The starting design, an antibody Fv, sat against the N-terminal helix of a bacterial polymerase nucleotidyl transferase domain-containing protein. All structures and binding outcomes described here were computed rather than measured.

Target sequence: MNKKVEIKQIAELIKEKLLINSIFLFGSYAYGNPDSDSDIDLCVVTNDEKRKLDIIREIRKLVMPFIKEPLDLLVYKVDEFNSRAAIKSTLEYKIKNEGILL

Starting design: VH: EVKLLESGGGLVKPGGSLKLSCTASGIEYVVPDMSWVRQIPEKRLEWVASIETNGETQYPDSVAGRFTISRDNVRNILYLQMSSLRSEDTALYYCARGFFLNYWGQGTLVTVSS VL: DIVMTQAAFSNPVTLGTSASISCRSTKSLVYSNGNTFLYWYLQKPGQSPQLLIYQLSNRASGVPNRFSSSGSGTDFTLRISRVEAEDVGVYYCAQAVDEVRTFGGGTKLEIK

In silico complex, binder last:
Amino acid sequence: MNKKVEIKQIAELIKEKLLINSIFLFGSYAYGNPDSDSDIDLCVVTNDEKRKLDIIREIRKLVMPFIKEPLDLLVYKVDEFNSRAAIKSTLEYKIKNEGILL
Amino acid sequence: EVKLLESGGGLVKPGGSLKLSCTASGIEYVVPDMSWVRQIPEKRLEWVASIETNGETQYPDSVAGRFTISRDNVRNILYLQMSSLRSEDTALYYCARGFFLNYWGQGTLVTVSS
Amino acid sequence: DIVMTQAAFSNPVTLGTSASISCRSTKSLVYSNGNTFLYWYLQKPGQSPQLLIYQLSNRASGVPNRFSSSGSGTDFTLRISRVEAEDVGVYYCAQAVDEVRTFGGGTKLEIK
Repeated sequence: MNKKVEIKQIAELIKEKLLINSIFLFGSYAYGNPDSDSDIDLCVVTNDEKRKLDIIREIRKLVMPFIKEPLDLLVYKVDEFNSRAAIKSTLEYKIKNEGILL
Repeated sequence: EVKLLESGGGLVKPGGSLKLSCTASGIEYVVPDMSWVRQIPEKRLEWVASIETNGETQYPDSVAGRFTISRDNVRNILYLQMSSLRSEDTALYYCARGFFLNYWGQGTLVTVSS
Repeated sequence: DIVMTQAAFSNPVTLGTSASISCRSTKSLVYSNGNTFLYWYLQKPGQSPQLLIYQLSNRASGVPNRFSSSGSGTDFTLRISRVEAEDVGVYYCAQAVDEVRTFGGGTKLEIK
């Protein structure tokens, strides 16, 4: 319950600083029973034209001060995410259909 | 730059209904969390409704079952439907954008009086 | 609900000196990872509230560094160094630990 609020605050920071289409929470915090070793799993879909590696670094710099858990961060451009999420066997399909939109 | 403008306030009798609107500009691609917060003149701030990016809503017990938050993401309009109004609902009603309540409008006054 | 308590008035301050505004909560605002879900807002005369501080000590965009905030799990202090005339207003603390937001009653900053 409190973890949900923490994760929403992280998402708010990302949305404020970057050109974001959507952010999904996935993994055990979204679908399962997280424990003390569980990653925070975020999927960021972006309209930003910067290289994905630069966006990843920027997000990590912005949010790592506010979390203790390891961050599993996926970053996609909008068209890339939509193409992969249309295919039922992909992780992106699961994220789009079962993830929590932040 | 984010700009929020509330409207729809006015004088209403106890037991009545009123629908507030908040128009938002500066929102592109991202559907923000939105909230309504009211202020009794020169006194407390009280949160009264939120709607999350995913559409989930939350209310405090003081208004649960009487107030409904909703929005039109195409037109960028946030609504607060108020029903069964009471004198203690008299307040200046602000809309606010973001989980941190990062940006606030100017407020619209609701007066509930017989 | 978590009750947030503030004194209604600060001691009046001279321009250019420092001021402190206190806030207390009925429950700890510290989450298990050490984050503290405390917020500060300023309402200047005739204006709507504006965000100053999020998560205990982080300044919102555009907030001068003369504003700082610190505290423990239930006791919090907003400090304003070198108070300026534009700092006059009512300061509210707030919490968002469990999706139910509550605000303190506000503390009015007065200039001598």

Residues are numbered sequentially along each chain, and those labelled heavy or light belong to the binder. Heavy F99 and F100 together covered target V5, K8, Q9, E12 and L13, while heavy D33 and E52 formed salt bridges with target K8. On one flank, heavy T53 lay against target L101 and L102. On the other, the light chain engaged target E6, Q9 and F66.

## Step 1: heavy F99S

With heavy F99S, the predicted verdict was a large impairment of binding. The CDR-H3 phenylalanine had rested on target V5, K8, Q9 and E12, whereas the serine variant could not be placed reliably. A small polar residue probably left too little nonpolar surface against the helix.

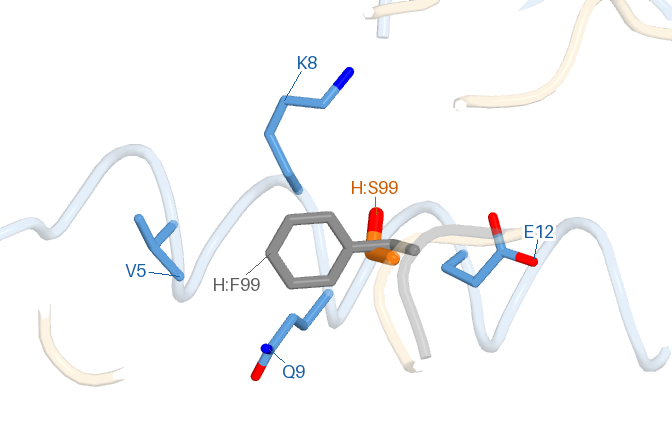
Heavy F99S beside target V5, K8, Q9 and E12, with the old side chain gray, the new one orange and target residues blue. These views use one predicted model apiece and draw its polar contacts as dashes; the discussion ignores those that don't recur across predictions.

## Step 2: heavy G98V

For heavy G98V, the computed call was far worse than the incumbent. This CDR-H3 glycine had only grazed target E12, yet valine left the binding mode uncertain. A branched side chain may have crowded the loop or restricted its backbone.

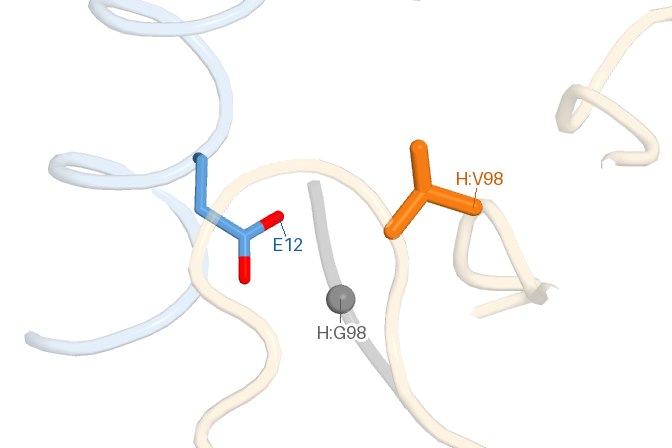
Heavy G98V, superimposed on the earlier design's pose, with target E12.

## Step 3: heavy P32Y

Heavy P32Y, within CDR-H1, was predicted to favor binding and was carried forward. Proline had made no lasting contact, whereas tyrosine lay against target K15 and hydrogen-bonded to its backbone. Heavy V31 gained a backbone hydrogen bond to that lysine, and light E99 reached target K4. At target E16, a salt bridge from heavy R97 replaced a hydrogen bond from heavy N102. The benefit plausibly combined the ring's reach with these adjustments.

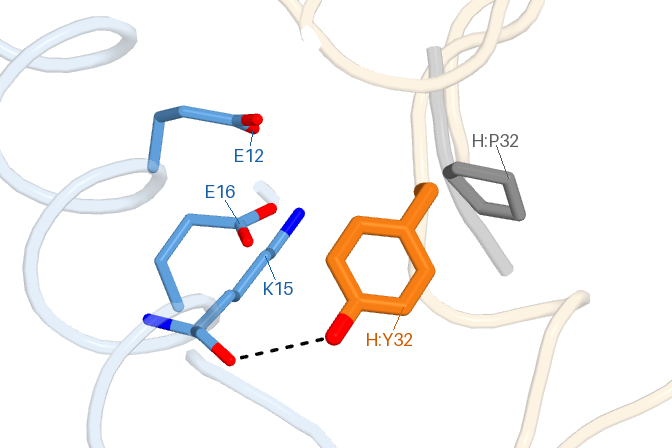
Heavy P32Y with target E12, K15 and E16.

## Step 4: heavy D33E

After heavy D33E, the binder was expected to bind much as before, and the incumbent stayed. Either acid at this CDR-H1 position paired with target K8, suggesting that the flexible lysine accommodated both lengths.

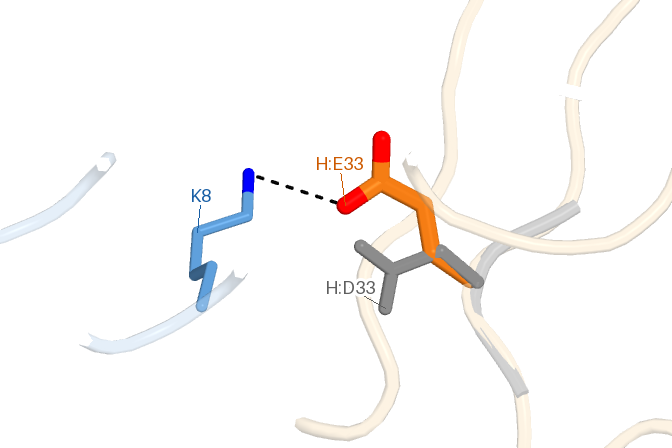
Heavy D33E with target K8.

## Step 5: heavy R97M

Modelled binding under heavy R97M was impaired. Arginine, at the base of CDR-H3, had formed a salt bridge with target E16, but uncharged methionine found no stable partner on the target. New hydrogen bonds from heavy N102 to target E12 and E16 apparently did not compensate.

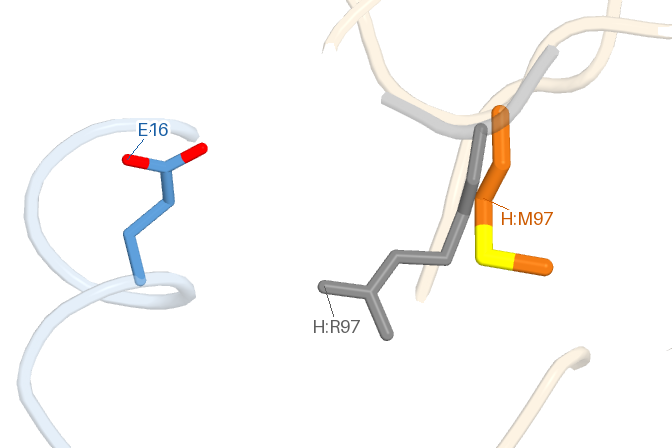
Heavy R97M with target E16.

## Step 6: heavy F99D

The heavy F99D variant was predicted to bind far less strongly than the incumbent. Phenylalanine had covered the helix and made a backbone hydrogen bond to target E12, while aspartate yielded no dependable placement. It probably both removed hydrophobic contact and brought a repelling charge near that glutamate.

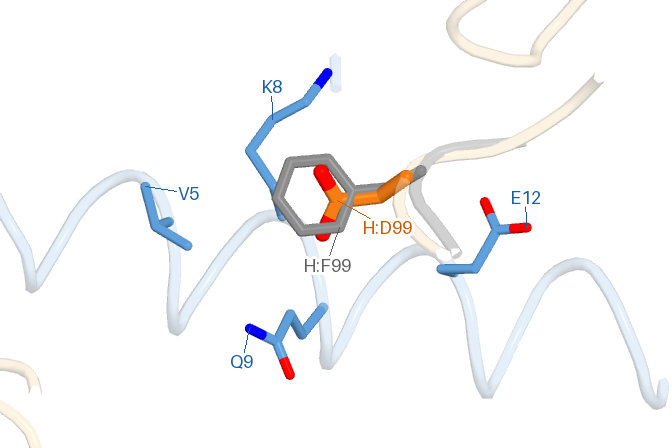
Heavy F99D, superimposed on the earlier design's pose, with target V5, K8, Q9 and E12.

## Step 7: heavy G98M

When heavy G98M was introduced, the computed verdict was severe impairment. Like glycine, methionine merely brushed target E12. However, heavy F99 lost its contact with target V5 and its bond to E12, and light E99 left target K4. Target E12 gained a salt bridge with heavy R97 but also lay near the like-charged heavy D33. As with valine, added bulk seemingly disturbed the surrounding interface.

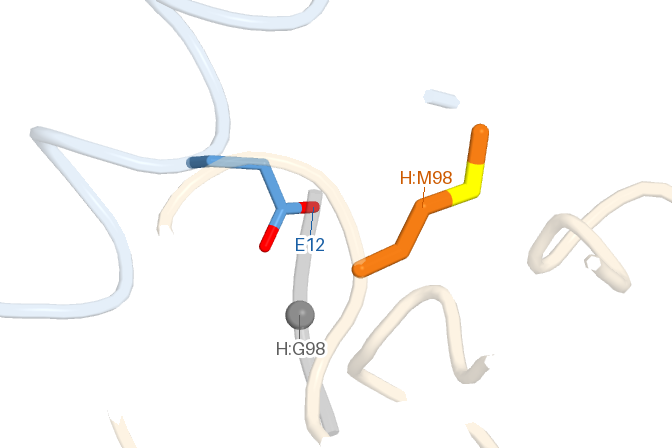
Heavy G98M with target E12.

## Step 8: heavy E56Q

The predicted call for heavy E56Q was no appreciable difference, and it was not adopted. This CDR-H2 residue exchanged a salt bridge with target K4 for a hydrogen bond, so a neutral polar partner appeared sufficient.

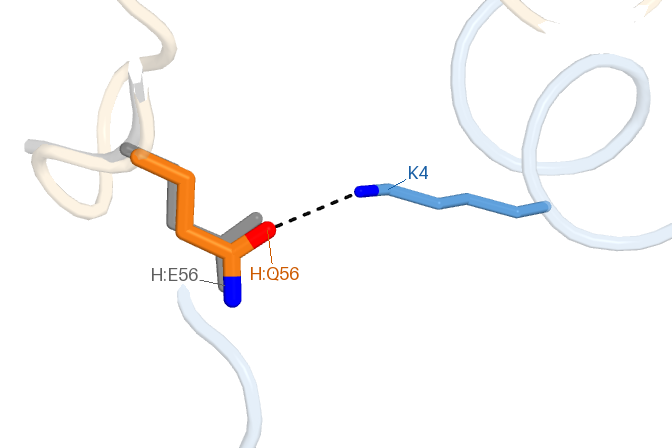
Heavy E56Q with target K4.

## Step 9: heavy T53W

Heavy T53W, within CDR-H2, strongly disfavored predicted binding. Threonine had nestled against target L101 and L102 and hydrogen-bonded to their backbone. With tryptophan no credible arrangement emerged, perhaps because the indole was too large to fit beside the target's C-terminus.

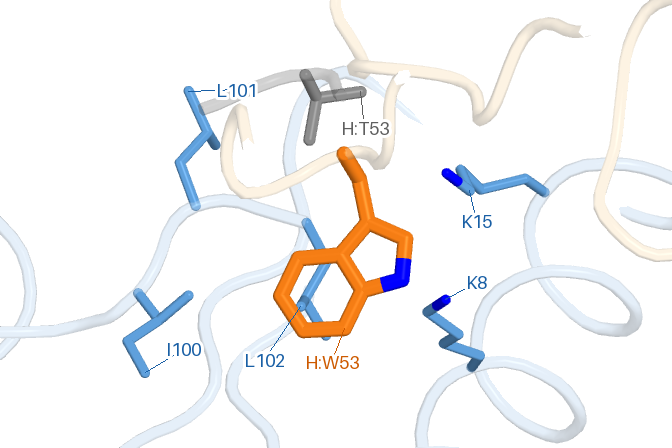
Heavy T53W with target K8, K15, I100, L101 and L102.

## Step 10: heavy F99V

Following heavy F99V, the binder was expected to bind about as tightly, so phenylalanine remained. Valine no longer reached target V5 or K8 but kept Q9, E12 and the backbone hydrogen bond. Heavy N102 regained target E16, while light Q55 and E99 lost their packing against target Q9 and K4, respectively. A smaller hydrophobic residue thus seemed adequate where polar ones had not been.

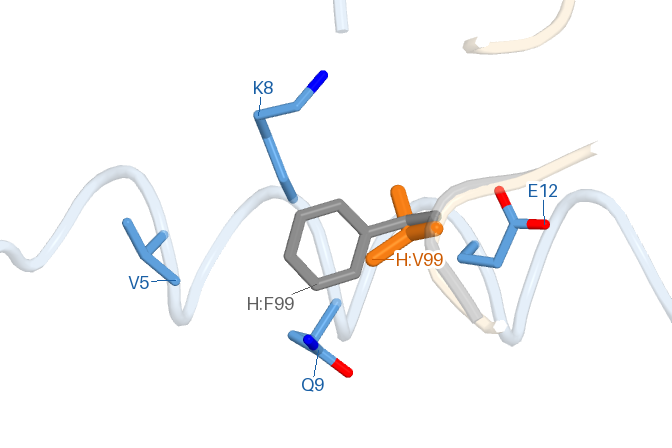
Heavy F99V with target V5, K8, Q9 and E12.

## Step 11: heavy E52K/light Y54W

Under heavy E52K/light Y54W, computed binding was greatly impaired. In CDR-H2, heavy E52 had formed salt bridges with target K4 and K8, and lysine engaged neither. The framework tryptophan kept tyrosine's contact with target L13 and added F66, although light N35 lost its hydrogen bond to that residue and light Q55 its packing. Charge reversal beside the target lysines is a plausible cause, but neither mutation was tested alone.

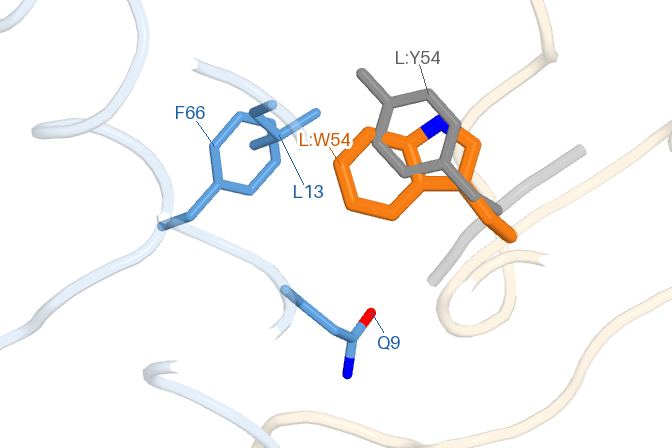
Light Y54W with target Q9, L13 and F66.

## Step 12: light Y31S

The light Y31S variant was predicted to bind more strongly than the incumbent and replaced it. The CDR-L1 tyrosine had leaned on target N2, K3 and E6 and bonded to the K3 backbone. Serine contacted only target E6, now with a hydrogen bond. Light S32 gained a backbone bond to target K68 and heavy N102 a bond to target E16, while light N58 left target F66. The smaller residue may have let the loop settle closer.

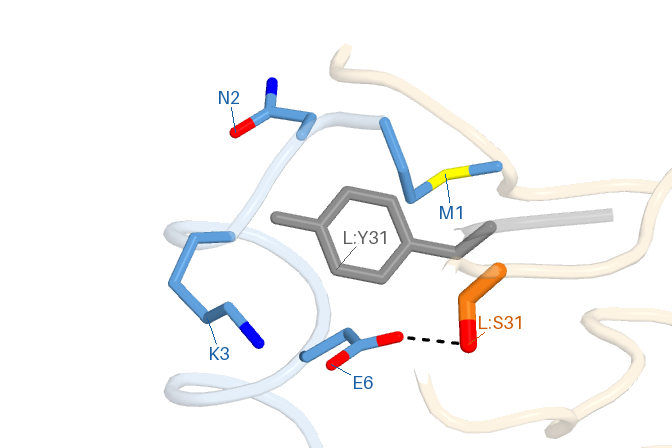
Light Y31S with target M1, N2, K3 and E6.

## Step 13: heavy Y32H

With heavy Y32H, the modelled verdict was essentially no change, and tyrosine stayed. Histidine preserved the contact with target K15 and added a hydrogen bond to E12, a gain possibly offset by heavy V31 no longer resting against the lysine.

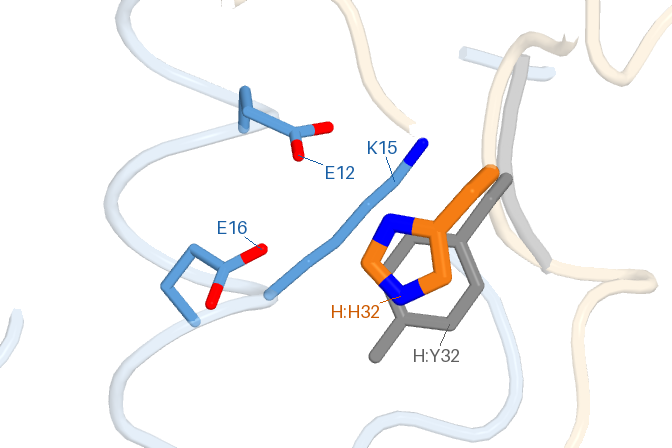
Heavy Y32H with target E12, K15 and E16.

## Step 14: heavy D33E/T53P

For heavy D33E/T53P, the computed call was better, and both mutations were carried forward. Glutamate maintained the salt bridge to target K8, and proline, like threonine, lay against target L101 and L102. Light N33 now bonded to target E6 through its backbone instead of its side chain. These similar contacts did not explain the gain. Heavy D33E had been neutral in an earlier background, so proline may have helped by stiffening CDR-H2, but a joint effect could not be excluded.

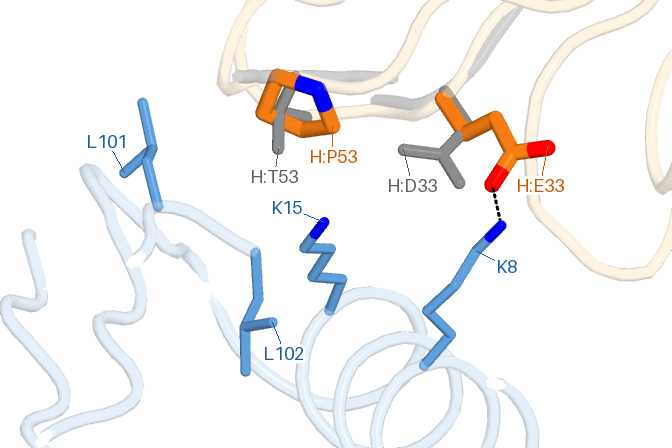
Heavy D33E/T53P with target K8, K15, L101 and L102.

## Step 15: heavy F99P

Heavy F99P, within CDR-H3, was predicted to disfavor binding. Like valine, proline touched target Q9 and E12 and gave up V5 and K8, but it also lost the backbone hydrogen bond to E12. Its lack of an amide hydrogen probably explained the difference, although light-chain contacts shifted too.

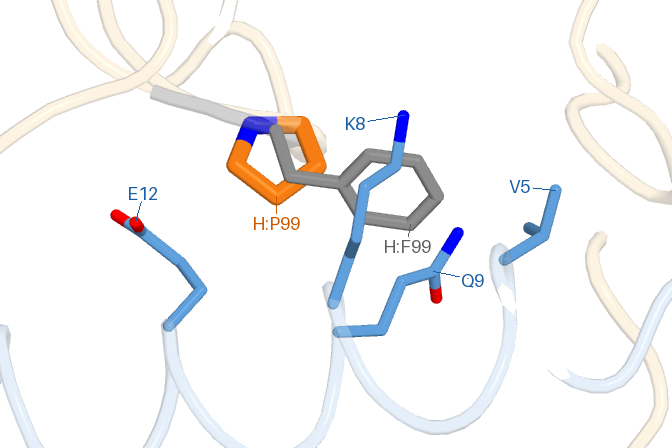
Heavy F99P with target V5, K8, Q9 and E12.

## Step 16: heavy Y32W

After heavy Y32W, the binder was expected to bind roughly as before, and the incumbent stood. The indole extended beyond target K15 to E12 and E16. Losses may have balanced this, as heavy F99 ceased to rest against target E12, and light S32 and N33 lost backbone bonds to target K68 and E6, respectively.

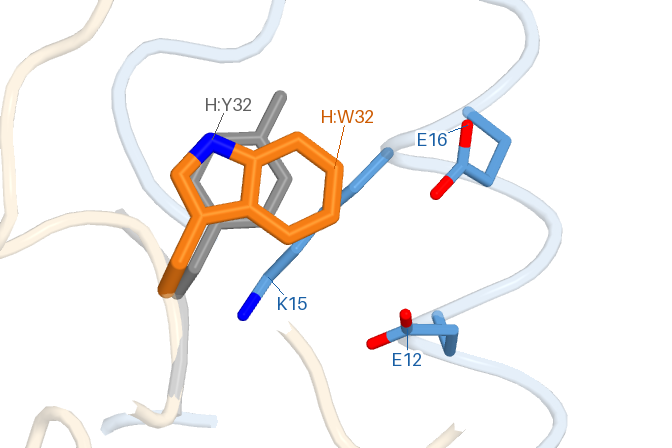
Heavy Y32W with target E12, K15 and E16.

## Step 17: heavy Y32F

Predicted binding under heavy Y32F was preserved, and tyrosine was retained. Phenylalanine touched target E12 and E16 as well as K15, and heavy N54 gained a bond to the backbone of target L101. The ring therefore seemed to matter more than its hydroxyl.

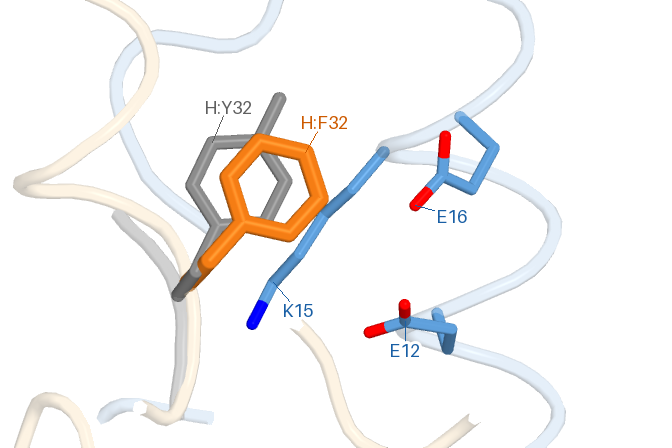
Heavy Y32F with target E12, K15 and E16.

## The resulting design

The best design combined heavy P32Y/D33E/T53P with light Y31S and was predicted to bind far better than the start, with a confidently modelled interface.

Final design: VH: EVKLLESGGGLVKPGGSLKLSCTASGIEYVVYEMSWVRQIPEKRLEWVASIEPNGETQYPDSVAGRFTISRDNVRNILYLQMSSLRSEDTALYYCARGFFLNYWGQGTLVTVSS VL: DIVMTQAAFSNPVTLGTSASISCRSTKSLVSSNGNTFLYWYLQKPGQSPQLLIYQLSNRASGVPNRFSSSGSGTDFTLRISRVEAEDVGVYYCAQAVDEVRTFGGGTKLEIK

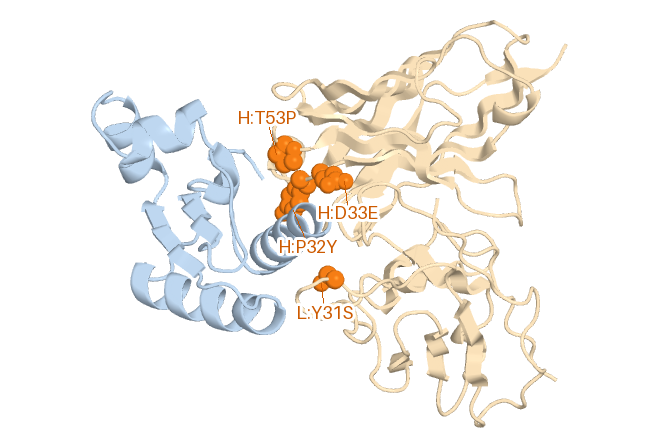
The whole final complex, with the target pale blue, the binder pale orange and side chains that differ from the start as orange spheres.

Against this target, the predictions favor a hydrophobic center bordered by complementary charges. Heavy F99 and F100 cover the helix around target Q9 and E12, and heavy position 99 appears to need a nonpolar side chain with a free backbone amide, as in phenylalanine or valine. Acids at heavy 33 and 52 meet target K8, and heavy R97 meets target E16, while glutamate or glutamine at heavy 56 serves target K4. The flanks favor an aromatic ring at heavy 32 against target K15, a compact residue at heavy 53 beside target L101 and L102, and serine over tyrosine at light 31 near target E6.

The same predictions argue against adding bulk at heavy G98, placing serine, aspartate or proline at heavy 99, putting tryptophan at heavy 53, or removing the charge of heavy R97. Less certainly, they also discourage a positive charge at heavy 52.